Engineer: How does the starting nanobody sit on its target, the putative ribosomal N-acetyltransferase YdaF?

Target: MVRHLRSEAHAGRMLPFVIEYQGRLVGQLTVAGITWGSMCSGHVGYWVDEAVAGRGVMPTAVAMAVDHCFRTVGLHRVEVCIRPENAPSRRVVEKLGFREEGLRPRYLHIDGAWRDHLVFALTAEEVPEGMLRRWHRSRHRSAPNAGNSGTTGGTGSTGSPGN

Starting design: EVQLVESGGGLVQPGGSLRLSCTASGMTSTFLYMGWYRQAPGNQRELAATISSSGITIYADSVKGRFTISRDKNTVYLQMNSLKPEDTAVYYCHLEEEISEYEVEHYWGQGTQVTVSS

Here is the predicted structure of the unmutated complex.
């Protein structure tokens, strides 16, 4: 397994990364299935340690990887295929604004069966400002805030959408 | 204009260590991420390590456990330990800066040579 992944990386067909936060390994991210020619695409797979889930770590890492794919590697399209029941992974792509393109029935063999996957995708034209910037803006949006809480029975306040 | 000044490259034996530094000057706003790319002759430039403004780091799997990226203000460091011949490359500092609500710019250093050879 490890030797195969490193061999694929040397051939430029796979880009394996590790993610650290506060000095600790907290996840992995791989850009795989890189296909050139008329497609110029790849797919991103990831996992994150449950202890840091919900802190924005994986959305930030995915955003950084997407920027790398579009700006340095030169891919046109990136995909993320996620099992429908994998809510944590779906939240990442939803927070980042990936476009859902549909369902691939029985797409991959996992744990003894062919499993359905949802397809999420982005093209470079959809994020001209960069994915990490888009993500940071959504986290730093003008919060309606906590401060919207200063209204007791007052004006309703709906925050700016953002994330 | 933003300028990136790299230092710390050199010749080292396998198993040795080097520390690269890159200082950004002329910035007018907040960086999004800074990091290091590397390019061996005849190869594509590849990401070695990068750090976001919030401290999340991404490393190529090939440098896991051997390289550590860190930042102090506008300077990013790459501590490279247990160096191998395959780490031989020109290392380029890379920075992405948010210019406005709808515009980012990215910058590259001139490159610093790292050679790992017995």
């Amino acid at each position: 397994m490890v030797r195969h992944l490193r061999s694929e990386a040397h051939a430029g067909r796979m880009l394996p990364f590790v993610i650290e936060y506060q000095g600790r390994l907290v996840g992995q991210l791989t850009v795989a299935g890189i296909t050139w020619g008329s497609m110029c695409s790849g797919h991103v797979g990831y996992w994150v340690d449950e202890a840091v889930a919900g802190r924005g770590v994986m959305p930030t890492a995915v955003a950084m990887a997407v920027d790398h794919c579009f700006r340095t590697v030169g891919l046109h399209r990136v995909e993320v295929c996620i099992r429908p029941e994998n809510a944590p992974s779906r939240r990442v792509v939803e927070k980042l604004g990936f476009r859902e393109e549909g369902l691939r029935p029985r797409y991959l063999h996992i744990d003894g069966a062919w499993r359905d996957h949802l397809v999420f995708a982005l093209t470079a034209e959809e994020v001209p400002e960069g994915m990490l910037r888009r993500w940071h803006r959504s986290r730093h949006r003008s919060a309606p805030n906590a401060g919207n809480s200063g209204t007791t029975g007052g004006t309703g306040s709906t925050g700016s959408p953002g994330n | 204009e933003v300028q990136l000044v790299e230092s710390g490259g050199g010749l080292v034996q396998p198993g040795g260590s080097l520390r690269l530094s890159c200082t950004a000057s002329g910035m007018t706003s907040t960086f999004l991420y800074m990091g290091w790319y590397r390019q061996a002759p005849g190869n594509q430039r590849e990401l070695a390590a990068t750090i976001s403004s919030s401290g999340i780091t991404i490393y190529a799997d090939s440098v896991k456990g051997r390289f550590t990226i860190s930042r102090d203000k506008n300077t990013v460091y790459l501590q490279m330990n247990s160096l191998k011949p395959e780490d031989t490359a020109v290392y380029y500092c890379h920075l992405e800066e948010e210019i406005s609500e709808y515009e980012v710019e990215h910058y590259w250093g001139q490159g610093t040579q790292v050679t790992v050879s017995s």

Analyst: Every structure and outcome here is a computational prediction, and nothing is measured. With each chain numbered sequentially, binder T57, Y59 and D61 pair backbones with target E20, V18 and P16. CDR2 and nearby residues cover target F17, M64 and H68, while CDR3 reaches R71, R133 and R137. This design is our template until another outranks it.

Engineer: We begin with L to N at position 32 and S to R at position 52. What happens?

Analyst: Binder L32 rests against target R133, and S52 against M64. The pair ranks far worse, with no reliable pose. Arginine may crowd M64, but either mutation could be responsible.

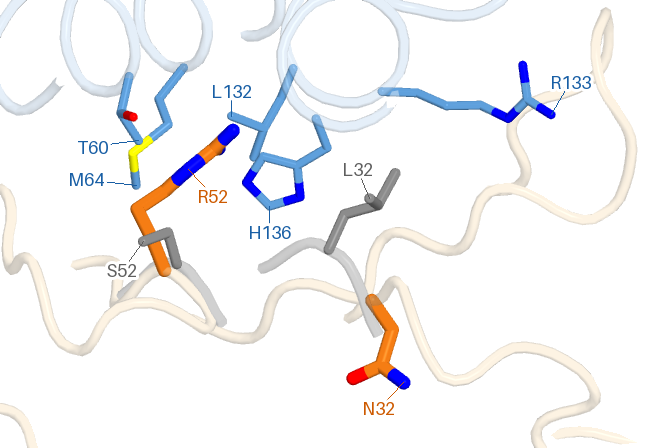
Positions 32 (L to N) and 52 (S to R), overlaid on the earlier pose near target M64 and R133, with old side chains gray, new ones orange and target residues blue. Only one of the repeated predictions is pictured each time, with dashes for its possible hydrogen bonds; a bond that most other predictions lack is treated as absent in the text.

Engineer: What about S to D at position 53 with H to N at position 106?

Analyst: Binder S53 has no steady partner, and H106 grazes target R71. This ranks better and becomes the template. D53 hydrogen-bonds to target H136, while N106 stays peripheral. The added bond may help, though the mutations aren't separated.

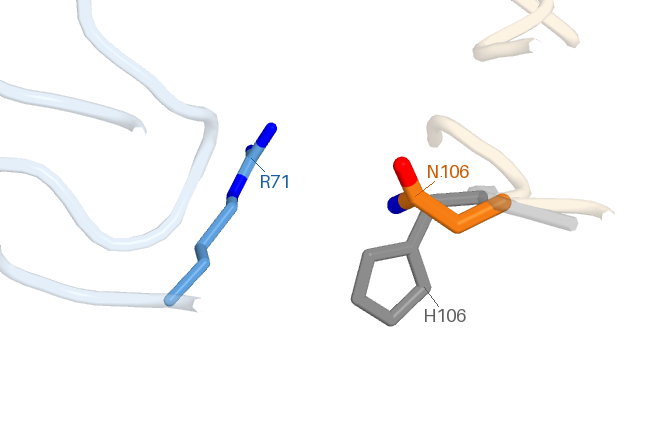
H to N at position 106, beside target R71.

Engineer: Next comes L to E at position 32 with D to Y at position 53.

Analyst: The leucine contacts target R133, and the aspartate bonds to H136. The variant ranks worse. E32 forms a salt bridge with R133 and a hydrogen bond to H136, but Y53 finds no lasting partner. Perhaps the new bonds don't repay the cost of stripping water from glutamate.

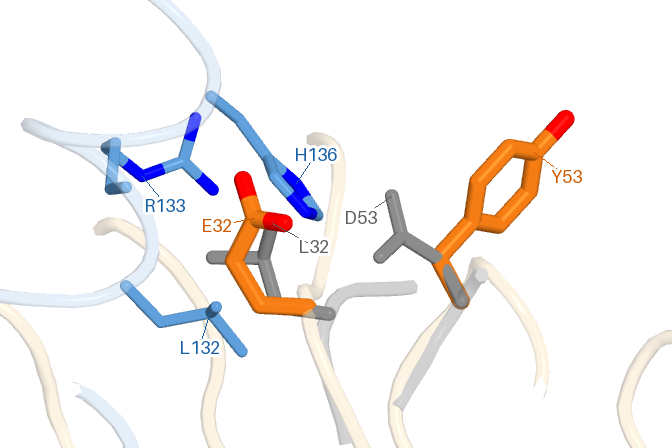
Positions 32 (L to E) and 53 (D to Y), with target L132, R133 and H136.

Engineer: And I to F at position 58?

Analyst: Binder I58 nestles among target F17, A61 and M64. Phenylalanine ranks worse. It also reaches target I19 and A65, but binder Y37 loses its packing against H68, and Y59 against V18. The larger ring probably nudges its neighbors out of place.

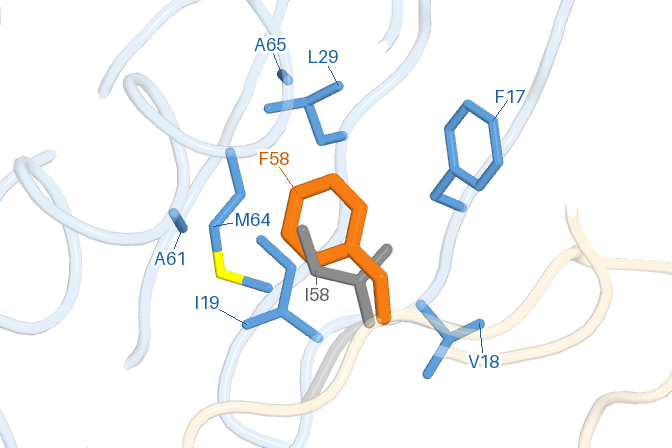
I to F at position 58, among target F17, I19, A61, M64 and A65.

Engineer: How does E to H at position 101 fare?

Analyst: Binder E101 has a backbone hydrogen bond to target R133. The ranking is essentially unchanged, so the template stays. Histidine keeps that bond, which suggests the backbone matters more than the charge.

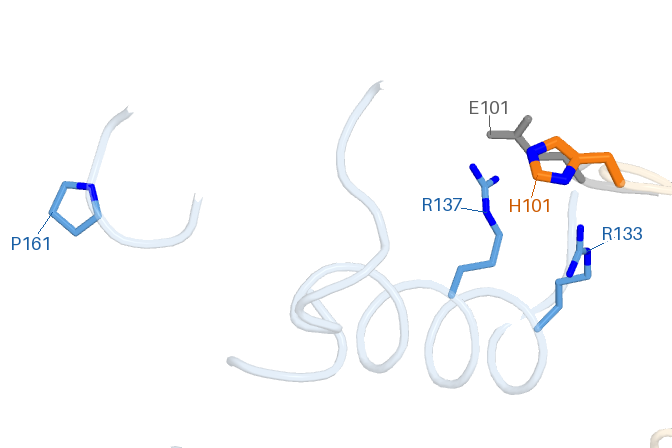
E to H at position 101, near target R133 and R137.

Engineer: Take Y to F at position 33 and I to L at position 56.

Analyst: Binder Y33 lies against target M64 and L132 and hydrogen-bonds to D67. I56 meets target Y21, V57 and T60. Together the mutations rank far worse, and the pose becomes uncertain. Leucine's different branching might fit poorly, but the contacts can't identify the cause.

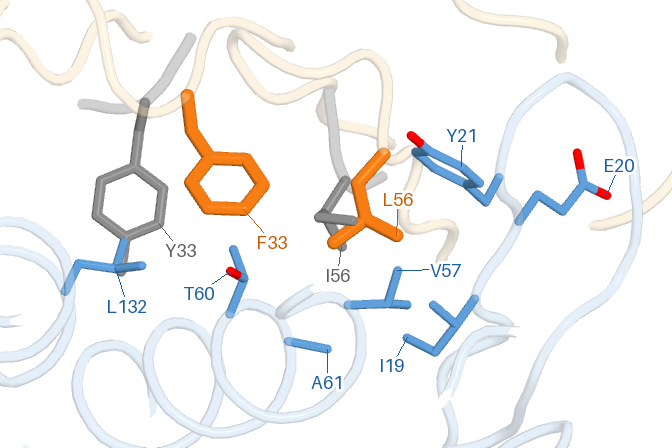
Positions 33 (Y to F) and 56 (I to L), with target Y21, V57, T60 and L132.

Engineer: What follows from S to T at position 52 and D to K at position 53?

Analyst: The serine touches target M64, and the aspartate bonds to H136. Again the result ranks far worse, without a dependable pose. Both rounds that enlarge position 52 fare badly, hinting at tight space, though lysine near an arginine-rich helix could also hurt.

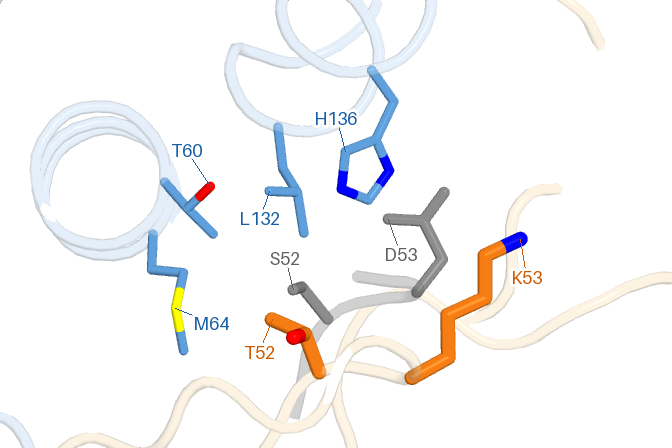
Positions 52 (S to T) and 53 (D to K), near target M64 and H136.

Engineer: Now L to K at position 32, plus Y to N at position 33.

Analyst: Binder L32 leans on target R133, and Y33 spans M64, D67 and L132. These replacements rank far worse. K32 only brushes target H136, and N33 hardly reaches M64. Losing nonpolar cover is a likely reason.

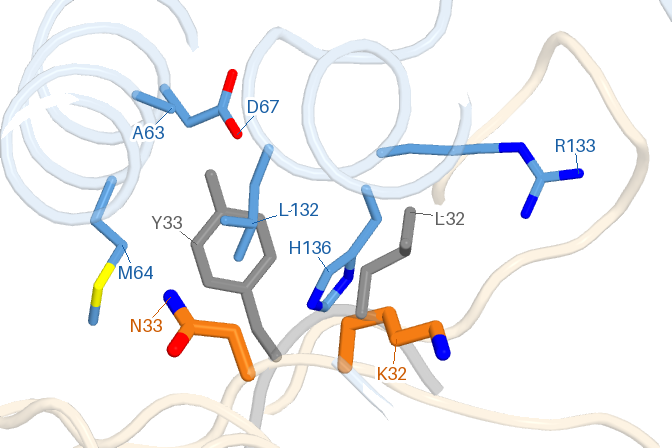
Positions 32 (L to K) and 33 (Y to N), with target M64, D67, L132, R133 and H136.

Engineer: Suppose we make D to N at position 53 and E to G at position 98.

Analyst: Binder D53 bonds to target H136, while E98 lies along R133 and forms a salt bridge with it. The combination ranks far worse, and no convincing pose emerges. Glycine removes packing and may loosen CDR3, though its share of the loss is unknown.

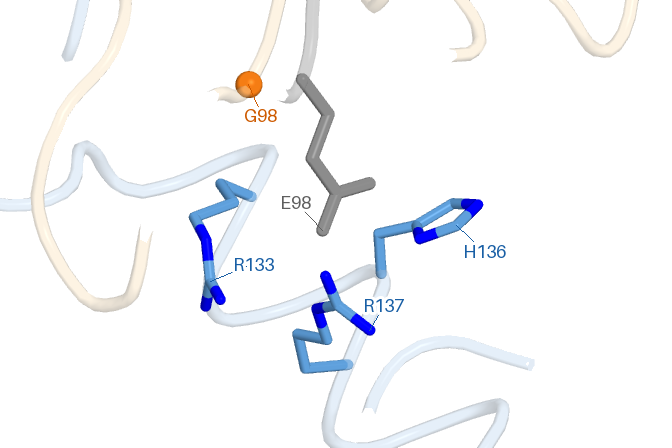
E to G at position 98, overlaid on the earlier pose near target R133, H136 and R137.

Engineer: What about E to I at position 98?

Analyst: That also gives up the salt bridge to target R133. It ranks better and is carried forward. I98 contacts both R133 and H136, and binder L32 and Y102 gain target L132 and R137, although Y37 loses its packing against H68. Arginine's nonpolar stem apparently makes a good resting surface.

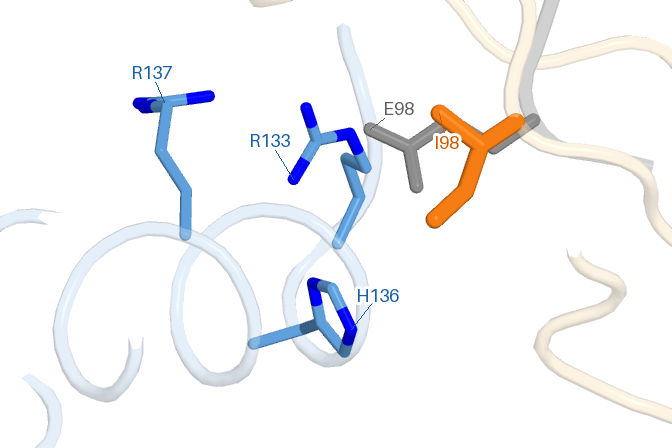
E to I at position 98, beside target R133, H136 and R137.

Engineer: Then E to R at position 96?

Analyst: Binder E96 forms a salt bridge with target R71. Reversing the charge ranks far worse and leaves the pose unresolved. Repulsion from R71 is the likely explanation, perhaps compounded by bulk.

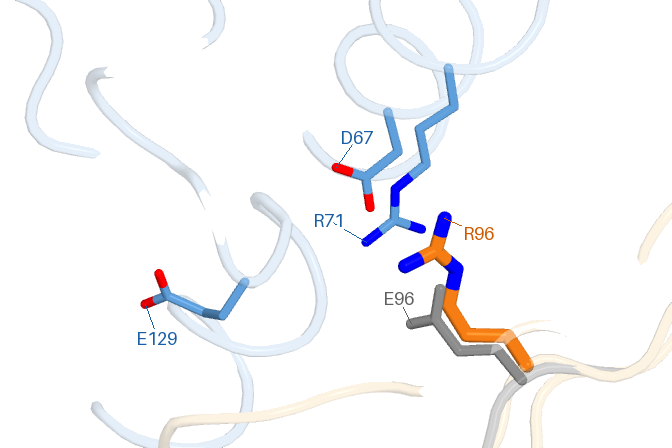
E to R at position 96, overlaid on the earlier pose near target D67, R71 and E129.

Engineer: Consider I to M at position 58 with E to P at position 101.

Analyst: Binder I58 sits against target F17, A61 and M64. In this template, E101 makes backbone bonds to target R133 and R137 and a salt bridge with R141. The pair ranks far worse, with no trustworthy pose. Proline lacks a backbone NH and could distort the loop, or methionine may fit badly.

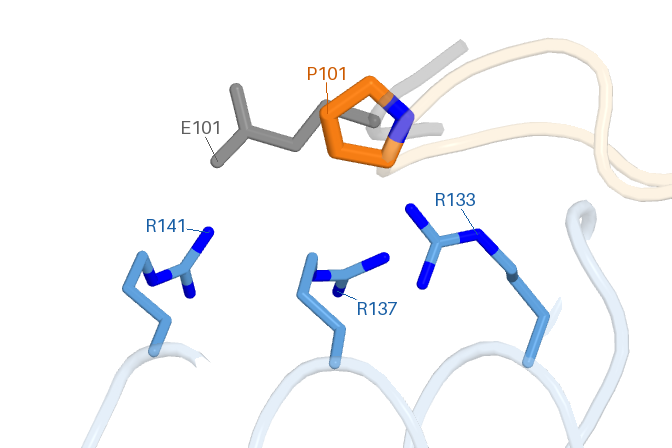
E to P at position 101, overlaid on the earlier pose near target R133, R137 and R141.

Engineer: What do D to L at position 53 and Y to L at position 59 do?

Analyst: Here binder D53 only skims target H136, while Y59 pairs backbones with V18 and touches V18 and E20. The variant ranks about level, and we keep the template. Both leucines preserve those contacts, suggesting that neither original side chain is essential.

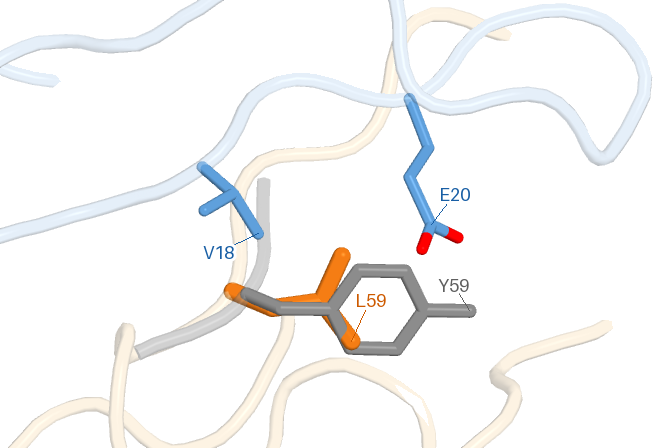
Y to L at position 59, beside target V18 and E20.

Engineer: Next, Y to L at position 33 and T to I at position 57.

Analyst: Binder Y33 covers target M64 and L132 and bonds to D67, while T57 pairs backbones with E20. This one ranks better, giving a new template. L33 retains M64 and L132 without the D67 bond, I57 keeps the pairing, and binder Y37 again packs against H68. Nonpolar fit may outweigh the lost bond, but neither mutation can be credited alone.

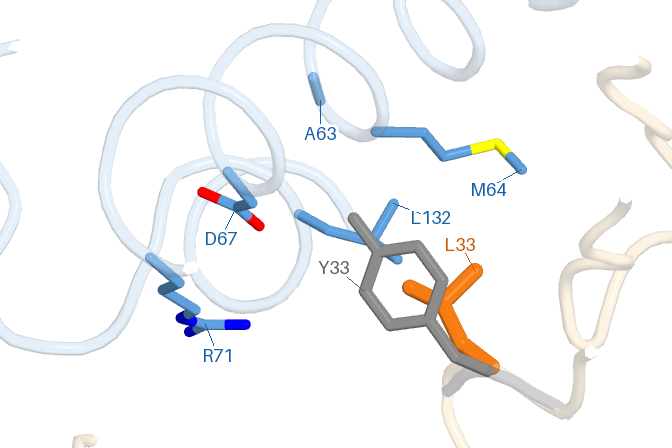
Y to L at position 33, near target M64, D67 and L132.

Engineer: How about I to F at position 57 and I to T at position 98?

Analyst: Binder I57 pairs with target E20, and I98 touches R133 and H136. The ranking hardly moves, so neither mutation is kept. F57 maintains the pairing, and T98 holds R133 but loses H136. Both positions seem to allow some variety.

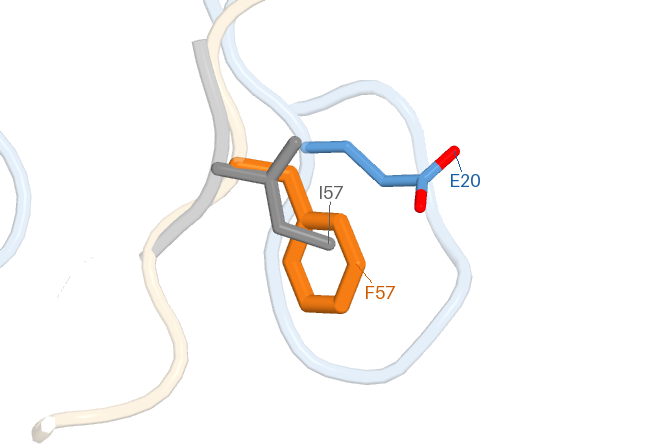
I to F at position 57, beside target E20.

Engineer: And L to I at position 32 with G to A at position 55?

Analyst: Binder L32 now contacts target L132, R133 and H136, while G55 grazes E20 and Y21. This ranks much the same as the template, which stays. The contacts persist, as might be expected from such similar residues.

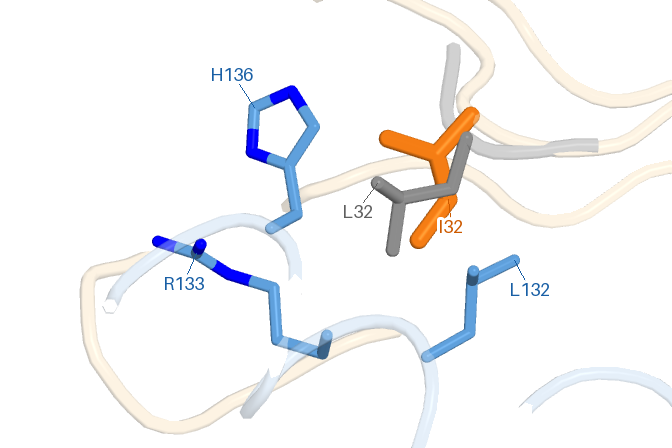
L to I at position 32, with target L132, R133 and H136.

Engineer: Which design comes out best overall?

Analyst: The one carrying Y to L at position 33, S to D at 53, T to I at 57, E to I at 98 and H to N at 106. It ranks far better than the start, with a confidently predicted interface.

Final design: EVQLVESGGGLVQPGGSLRLSCTASGMTSTFLLMGWYRQAPGNQRELAATISDSGIIIYADSVKGRFTISRDKNTVYLQMNSLKPEDTAVYYCHLEEIISEYEVENYWGQGTQVTVSS

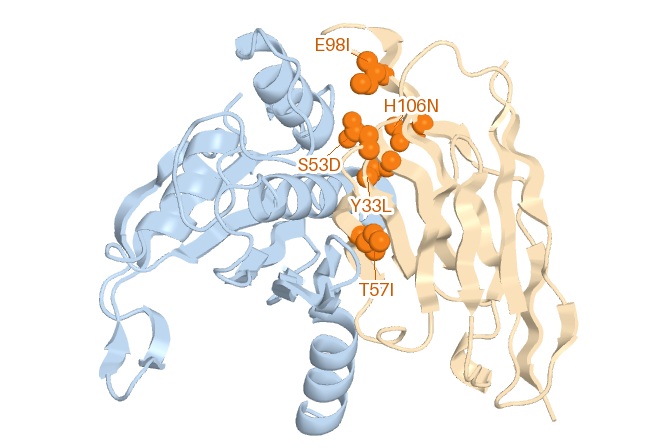
The whole final complex, with the target pale blue, the binder pale orange and side chains that differ from the start as orange spheres.

Engineer: So what does this target want from a binder?

Analyst: The predictions favor backbone pairing from binder positions 57, 59 and 61 to the target strand, with some side-chain freedom at 57 and 59. They favor aliphatic residues at 32, 33 and 98 against target M64, L132, R133 and H136, and isoleucine at 56 and 58 against the surface around Y21 and F17. Binder Y37 and L47 cover target H68, glutamate at 96 pairs with R71, and the backbone at 101 bonds to R133.

The clearest things to avoid are arginine at 96 and phenylalanine at 58. On weaker evidence from paired mutations, the predictions also disfavor larger residues at 52, polar replacements at 32 and 33, glycine at 98 and proline at 101.